Designing a two-helix minibinder against a DUF3077 domain-containing protein from Pseudomonas

The target is a DUF3077 domain-containing protein from Pseudomonas, and the binder is a minibinder of 93 residues. All the structures, contacts and outcomes below are computed predictions; none was measured in an assay.

Target sequence: MDQATYAIPDSVNLEAALAQASDLLRCAGASASEAGNGLSGHSRSLVLSCMHLVELAKAYVDKSLDGVTTH
Starting design: SLIKNIKNALEIAEFLSELSRILAKILSSNSSSDDDDDDDDDDDDDDDDKTRKAIRIIQYQIDIDFKLRKRLDKILEKLKKEEEEEEEEEEEE

Predicted structure:
């Protein structure tokens, strides 16, 4: 019975995985914003589009996390 | 809805991956295609340094997106498996 090594409860693993996904998206958004600050023209527009996609993906992850953590 | 929310996030992450790769390629091409510039202008030096920094940040974002997609895919698979198990238990009649 070596469950202590890698036997993690599914509910805890799901909530932790969603929280980490949300944090990764937060980091990606900050990175995109910083990259855009150093750019102009079409390159800046593309980075800002990436930032908007990151924000949208984070909204879906956060909504999923909210459903898991509140119920 | 939970599965749907995660599917939506995964689709966006896949699109983000394509945009990030395109952006990194564009920035790398612009940065390396102009080498007959001298470094007299400080503003030009700042602009080139900002471009290299942006490339590193975009590459980091691609790595984050890869980790995000793997994590979301695992979560989605786990949730679909749980949904299938509940349906099988409900069909016992």
């Amino acid at each position: 019975m070596d469950q202590a090594t890698y036997a993690i409860p599914d509910s805890v693993n799901l909530e932790a995985a969603l929280a980490q996904a949300s944090d990764l998206l937060r980091c990606a958004g900050a990175s995109a914003s910083e990259a855009g600050n150093g750019l102009s023209g079409h390159s800046r527009s593309l980075v800002l589009s990436c930032m908007h996609l990151v924000e949208l993906a984070k909204a879906y992850v956060d909504k999923s996390l909210d459903g898991v953590t509140t119920h | 809805s939970l599965i749907k929310n995660i599917k939506n996030a995964l689709e966006i992450a896949e699109f983000l991956s394509e945009l990030s790769r395109i952006l990194a390629k564009i920035l790398s091409s612009n940065s390396s295609s102009d080498d007959d510039d001298d470094d007299d202008d400080d503003d030009d030096d700042d602009d080139d340094d900002k471009t290299r920094k942006a490339i590193r940040i975009i590459q980091y974002q691609i790595d984050i997106d890869f980790k995000l997609r793997k994590r979301l895919d695992k979560i989605l698979e786990k949730l679909k498996k749980e949904e299938e198990e509940e349906e099988e238990e409900e069909e016992e009649e």

The starting design is modelled as two helices joined by a long, aspartate-rich loop, both lying against the target's helices. Helix 1 sets Ile12, Leu16, Leu19 and Leu23 on the target's Leu53, Cys50, Val54, Leu46 and Val47, while Leu2, Asn5 and Asn8 reach its Ser64, Val68 and Tyr60. Helix 2 lays Ala54, Ile57, Ile64, Leu68 and Ile75 along the target's Leu39, Ala35, Ser31, Leu24, Ala21 and Leu14. Polar contacts join in: binder Lys53 forms a salt bridge with target Glu34, and binder Arg71 hydrogen-bonds to target Gln20. Near the end of helix 2, binder Glu82 lies close to target Asp10, which has the same charge.

1. What happens when the starting design takes the swap R71L, in helix 2? Prediction: the swap is predicted to be helpful, and this variant becomes the best design so far. Arg71 rests on the target's Ala17 and Gln20 and hydrogen-bonds to Gln20. Leu71 gives up that bond but keeps both neighbors and adds Ala21; elsewhere, binder Ile6 now touches target Ser64. A likely reason is that a nonpolar side chain suits the alanines here better than a charged one.

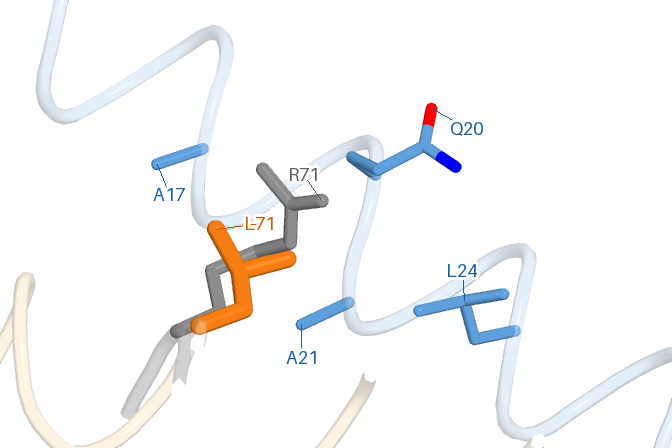
Close-up of R71L, with the old side chain gray, the new one orange, and the target's Ala17, Gln20, Ala21 and Leu24 blue. Here and below, any dashes link polar atoms that lie close in one sampled model; the description keeps to bonds found in a majority of the models.

2. How does the best design so far respond to Q61D + D65F, two swaps in the middle of helix 2? Prediction: the pair is predicted to be helpful, and it is carried forward. Gln61 makes only glancing contact with the target, whereas Asp61 hydrogen-bonds to target Ser31. Asp65 has no lasting contact, whereas Phe65 lies against target Ala28 and Val54. Binder Tyr60 also gains contact with Ser31. Replacing a charge with a large aromatic ring beside nonpolar residues probably helps, though the two swaps' shares can't be separated.

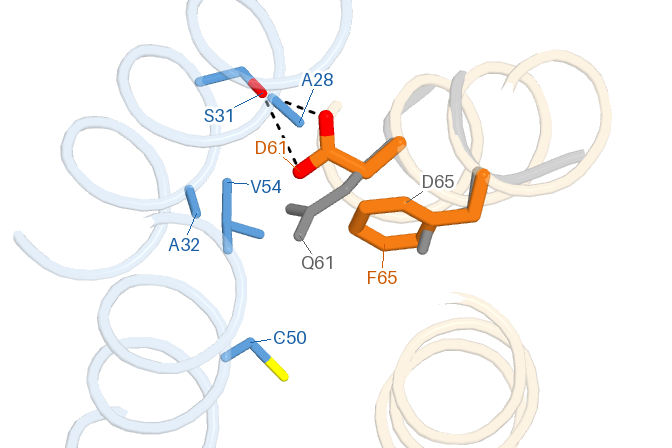
Close-up of Q61D + D65F beside the target's Ser31, Ala28, Val54, Ala32 and Cys50.

3. What if Y60R + L68K puts two positive charges into helix 2? Prediction: this variant is predicted to be strongly harmful, so the best design so far stays in place. Before the swaps, Tyr60 touches target Ser31 and Leu68 sits on target Ala21 and Leu25. Afterward, the model no longer settles on a dependable placement, so no new contacts can be read. Charge where Leu68 meets nonpolar residues is a plausible cause, but Y60R may contribute as much.

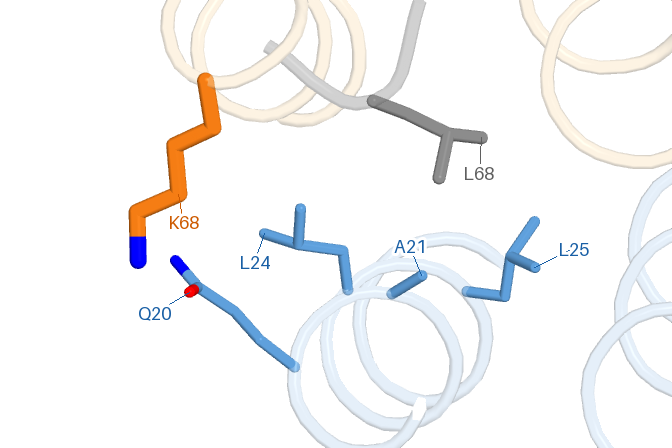
Close-up of L68K, with the variant laid onto the earlier design's pose, near the target's Ala21, Leu25, Leu24 and Gln20.

4. What does S33P + I57L + E82R do, with one swap in the loop and two in helix 2? Prediction: the trio is predicted to be helpful, and it becomes the best design so far. Position 33 has no steady target contact before or after. Leu57 keeps Ile57's neighbors, target Ser31, Glu34 and Ala35, and its backbone now hydrogen-bonds to Ser31. Arg82 brushes target Leu14, Val68 and His71, where Glu82 only grazed Leu14. The backbone of binder Leu2 also gains a hydrogen bond to target Ser64. Removing a negative charge from the neighborhood of target Asp10 may help, but no single swap can be credited.

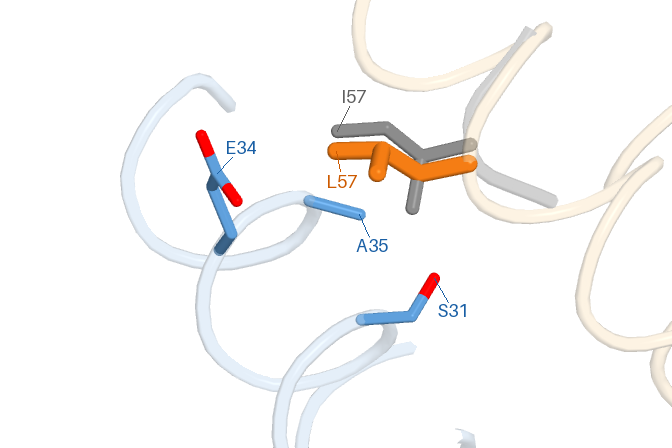
Close-up of I57L beside the target's Ser31, Glu34 and Ala35.

5. Does N8H + K70A, one swap in each helix, change the outlook? Prediction: the pair is predicted to be harmless, with no clear gain, so it is not adopted. His8 rests on target Tyr60 just as Asn8 does, and position 70 has no steady contact in either form. Around them, Asp61 gains a hydrogen bond to the backbone of target Ala32, while Lys50 loses its contact with Gly38. The near-tie fits side chains that leave the main contacts as they were.

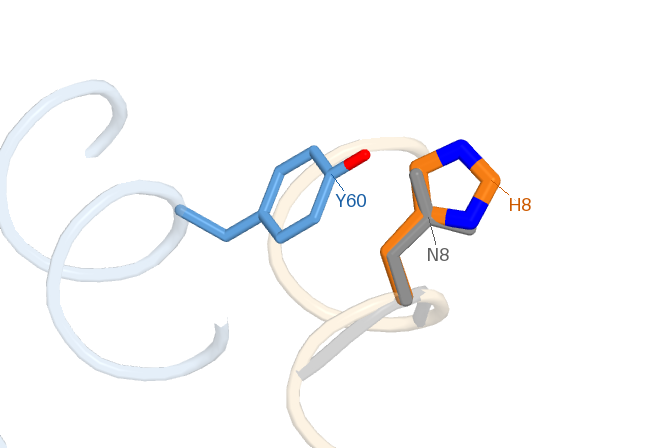
Close-up of N8H beside the target's Tyr60.

6. How well are L2I + K53R + L79A tolerated? Prediction: together they are predicted to be harmless, and the best design so far is kept. Ile2 loses the backbone hydrogen bond to target Ser64 but touches Gly67 and Val68. Arg53 preserves the salt bridge with target Glu34, as expected when one positive side chain replaces another. Ala79 only grazes target Leu14, which Leu79 had covered, so any cost there is small or offset.

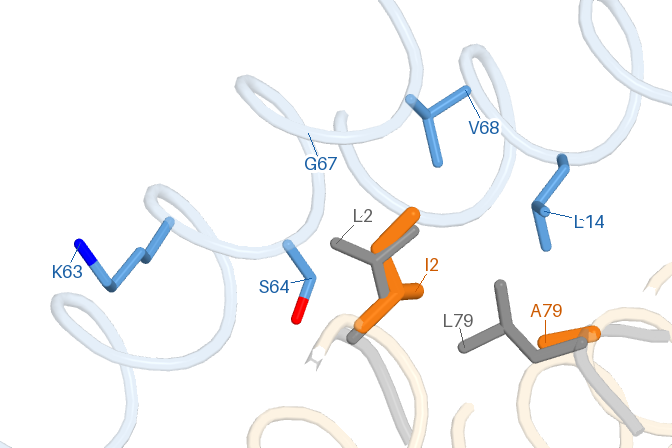
Close-up of L2I + L79A, with the target's Leu14, Ser64, Gly67, Val68 and Lys63 drawn.

7. What follows from L68E + L71V + K78Q along helix 2? Prediction: this variant is predicted to be strongly harmful, and it is set aside. In the best design so far, Leu68 covers target Ala21 and Leu25, Leu71 covers Ala17, Gln20 and Ala21, and Lys78 scarcely meets Leu14. With the swaps in place, the modelled position is too uncertain to interpret. An acidic group at 68, facing nonpolar residues, is a reasonable suspect, but the other two swaps are not ruled out.

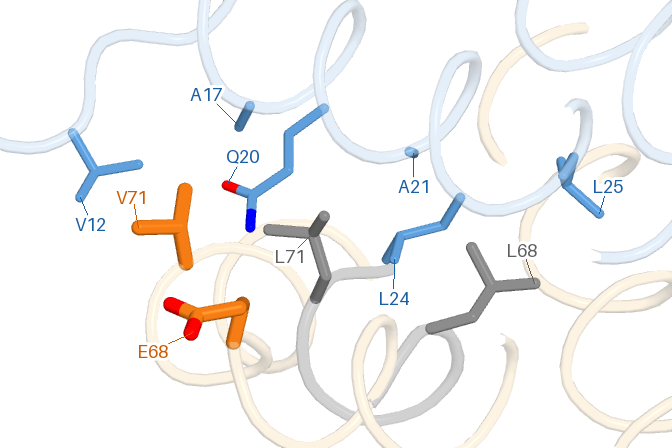
Close-up of L71V + L68E, with the variant laid onto the earlier design's pose, near the target's Ala17, Gln20, Ala21, Leu25, Leu24 and Val12.

8. Can the binder be trimmed with L2G + I64V + I75V? Prediction: the trimming is predicted to be harmless, though not an improvement, so the best design so far stands. Gly2 barely meets target Ser64. Val64 keeps target Leu24 but lets go of Cys27 and Ala28, while Val75 holds Ala17 and Leu18 and adds Leu14. Valine is still nonpolar, which may be why the two helix 2 positions tolerate it.

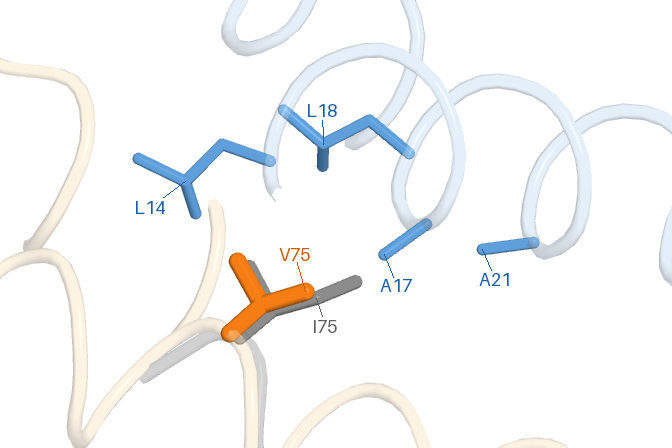
Close-up of I75V beside the target's Leu14, Ala17, Leu18 and Ala21.

9. What is the effect of I6M + F15Q + A54G, spread over both helices? Prediction: the combination is predicted to be harmful and is not carried forward. Met6 keeps target Ser64 and adds Leu18. Gln15, however, only skims target Leu53, which Phe15 had covered, and Gly54 loses Leu39 and most of its hold on Ala35. Binder Lys53 also loses its salt bridge with target Glu34. Lost nonpolar contact is a plausible reason, but the swaps aren't tested separately.

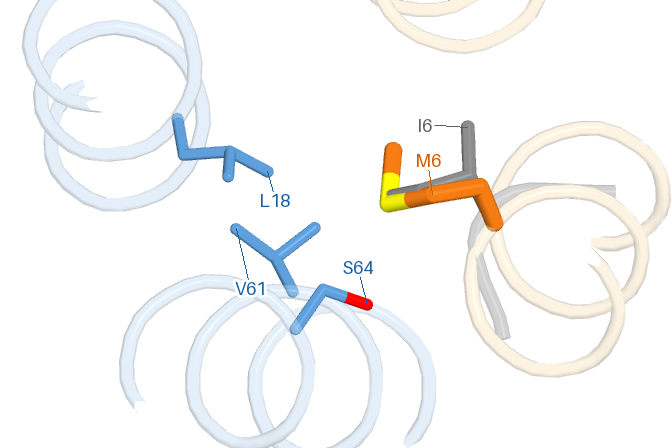
Close-up of I6M beside the target's Leu18, Ser64 and Val61.

10. What if helix 1 takes N5L + L19G? Prediction: the pair is predicted to be harmless, leaving the best design so far unchanged. Leu5 stays on target Tyr60 and reaches Lys63 and Ser64 as well. Gly19 has no side chain to replace Leu19's contact with target Cys50, and the backbone bond from Leu2 to Ser64 disappears. The added contact at 5 may offset the loss at 19, but the pair alone can't show it.

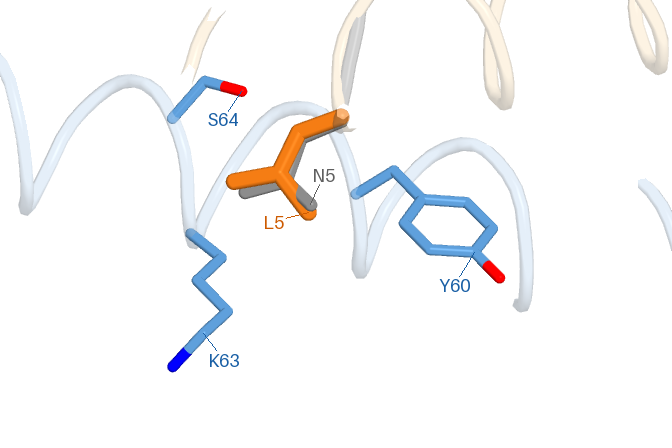
Close-up of N5L beside the target's Tyr60, Lys63 and Ser64.

11. How does A9D + L27I + L72F fare? Prediction: the trio is predicted to be strongly harmful, and the best design so far remains. This happens despite new contacts: Asp9 hydrogen-bonds to target Ser64, and Phe72 lies on Ala21 and Val61. On the other side, Ile27 loses target Leu39, Asn5 loses Tyr60, and Leu2 loses Ser64. The contacts alone don't explain so large a drop; a charge placed near target Ala57 and Val61 may be part of it.

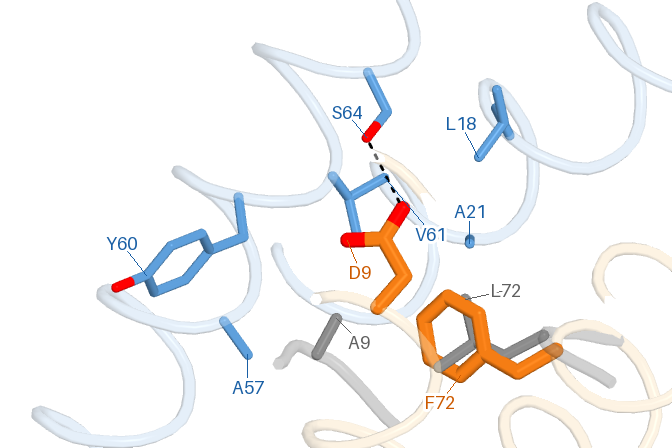
Close-up of A9D + L72F, with the target's Ser64, Ala21, Val61, Ala57, Tyr60 and Leu18 drawn.

12. What does N5M do on its own, near the start of helix 1? Prediction: the swap is predicted to be harmless, and it is not adopted. Met5 keeps Asn5's contact with target Tyr60 and adds Lys63, while the backbone hydrogen bond from binder Leu2 to target Ser64 is lost. A longer side chain reaches farther, but here the extra reach brings no clear predicted benefit.

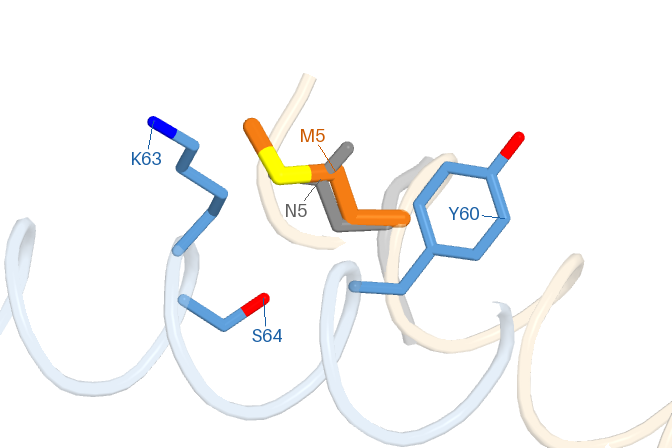
Close-up of N5M beside the target's Tyr60, Lys63 and Ser64.

13. What if L23G, also in helix 1, is the only swap? Prediction: it is predicted to be harmful, so Leu23 is retained. Leu23 lies on target Leu46 and Val47; Gly23 has no steady contact with the target. The Leu2 backbone bond to Ser64 goes too. Since this swap stands alone, the loss can be traced to position 23, most likely because glycine leaves nonpolar target residues uncovered.

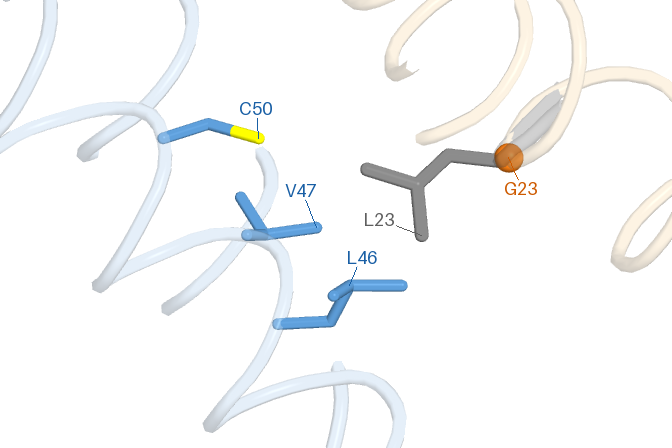
Close-up of L23G beside the target's Leu46, Val47 and Cys50.

14. What happens when L57I + Y60K alters neighboring parts of helix 2? Prediction: the pair is predicted to be harmful, and the best design so far is kept. Ile57 still touches target Ser31, Glu34 and Ala35 but lacks the backbone hydrogen bond to Ser31. Lys60 has no steady contact, whereas Tyr60 rests on Ser31. Binder Lys53, Asp61 and Ile64 also lose contacts, with target Glu34, Ala28 and Cys27 respectively. Losing the aromatic ring at 60 may matter, but the share of each swap is unknown.

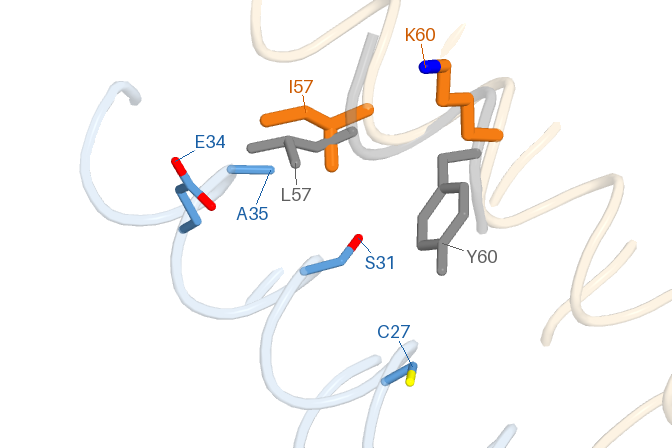
Close-up of L57I + Y60K beside the target's Ser31, Glu34, Ala35 and Cys27.

15. Do N5R + I64V + K78E shift the prediction? Prediction: as a group they are predicted to be harmless, with nothing carried forward. Arg5 stays on target Tyr60 and also meets Lys63, a residue of like charge. Val64 keeps only Leu24 of Ile64's three target neighbors, while Glu78 gains contact with Val12 and Leu14. Leu2 loses its backbone bond to Ser64. Small gains and losses may cancel here.

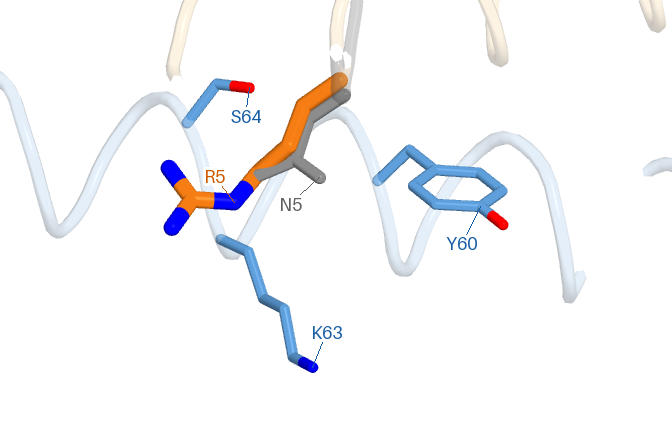
Close-up of N5R beside the target's Tyr60, Lys63 and Ser64.

16. What comes of A54V + F65N in helix 2? Prediction: the pair is predicted to be harmful and is dropped. Val54 keeps target Ala35 and Leu39 and adds Gly38, yet binder Lys50 loses Gly38. Asn65 has no steady contact, whereas Phe65 lies on target Ala28 and Val54. The likelier cause is a small polar group replacing an aromatic one among nonpolar neighbors, although A54V is not cleared.

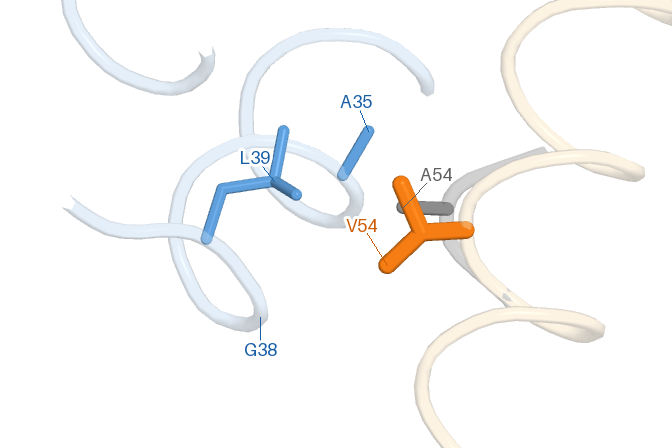
Close-up of A54V beside the target's Ala35, Gly38 and Leu39.

17. How does the best design so far take L27Y + Y60N? Prediction: this variant is predicted to be harmful, and it is not adopted. Tyr27 keeps target Leu39 and gains Ser43, with hydrogen bonds to that residue's side chain and backbone. Asn60, by contrast, only grazes target Ser31, and binder Leu23 loses Val47. The new hydrogen bonds evidently don't make up for the rest in the prediction, though which swap costs more remains open.

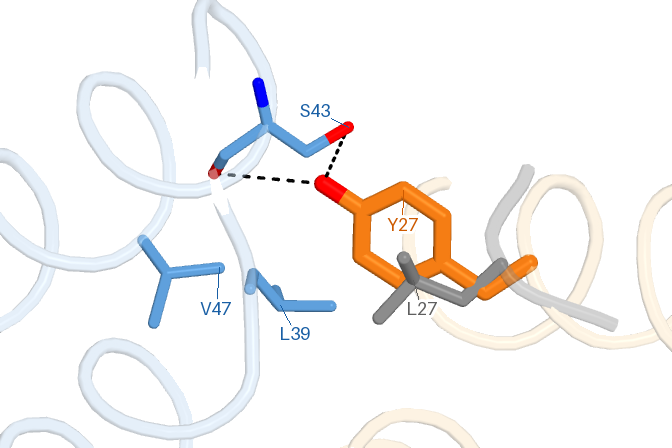
Close-up of L27Y beside the target's Leu39, Ser43 and Val47.

The overall best design therefore carries R71L + Q61D + D65F + S33P + I57L + E82R, and together these are predicted to be strongly helpful relative to the starting design.

Final design: SLIKNIKNALEIAEFLSELSRILAKILSSNSSPDDDDDDDDDDDDDDDDKTRKAIRLIQYDIDIFFKLRKLLDKILEKLKKREEEEEEEEEEE

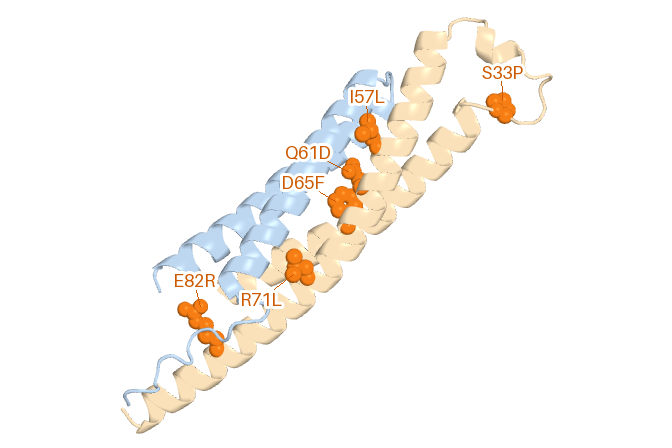
The whole final complex, with the target pale blue, the binder pale orange, and the side chains that differ from the starting design shown as orange spheres.

What this target wants from a binder

The predictions favor two helices that cover the target's nonpolar residues with nonpolar side chains. In helix 2, leucine at 71 is the best-supported choice, since R71L was tried alone. Leucine at 68 is also favored: both variants that put a charge there are strongly harmful, though each carried other swaps. Phenylalanine at 65 suits target Ala28 and Val54, and tyrosine at 60 is worth keeping, because arginine, lysine and asparagine there all appear in harmful variants. Leucine at 57 looks slightly safer than isoleucine, again only from combined swaps. In helix 1, Leu23 clearly matters, as its lone change to glycine shows.

Polar groups help where they have a partner. Asp61 with target Ser31 is one case, and a positive residue at 53 facing target Glu34 is another, with lysine and arginine both accepted. Arg82 avoids the like charge that Glu82 brought near Asp10.

Other positions leave room. Position 5 tolerates leucine, methionine and arginine, and positions 2, 64 and 75 tolerate the replacements tried, at least in company. What the predictions advise against is placing charge against the target's nonpolar residues, trimming Leu23, or counting on a new hydrogen bond to pay for lost contact elsewhere.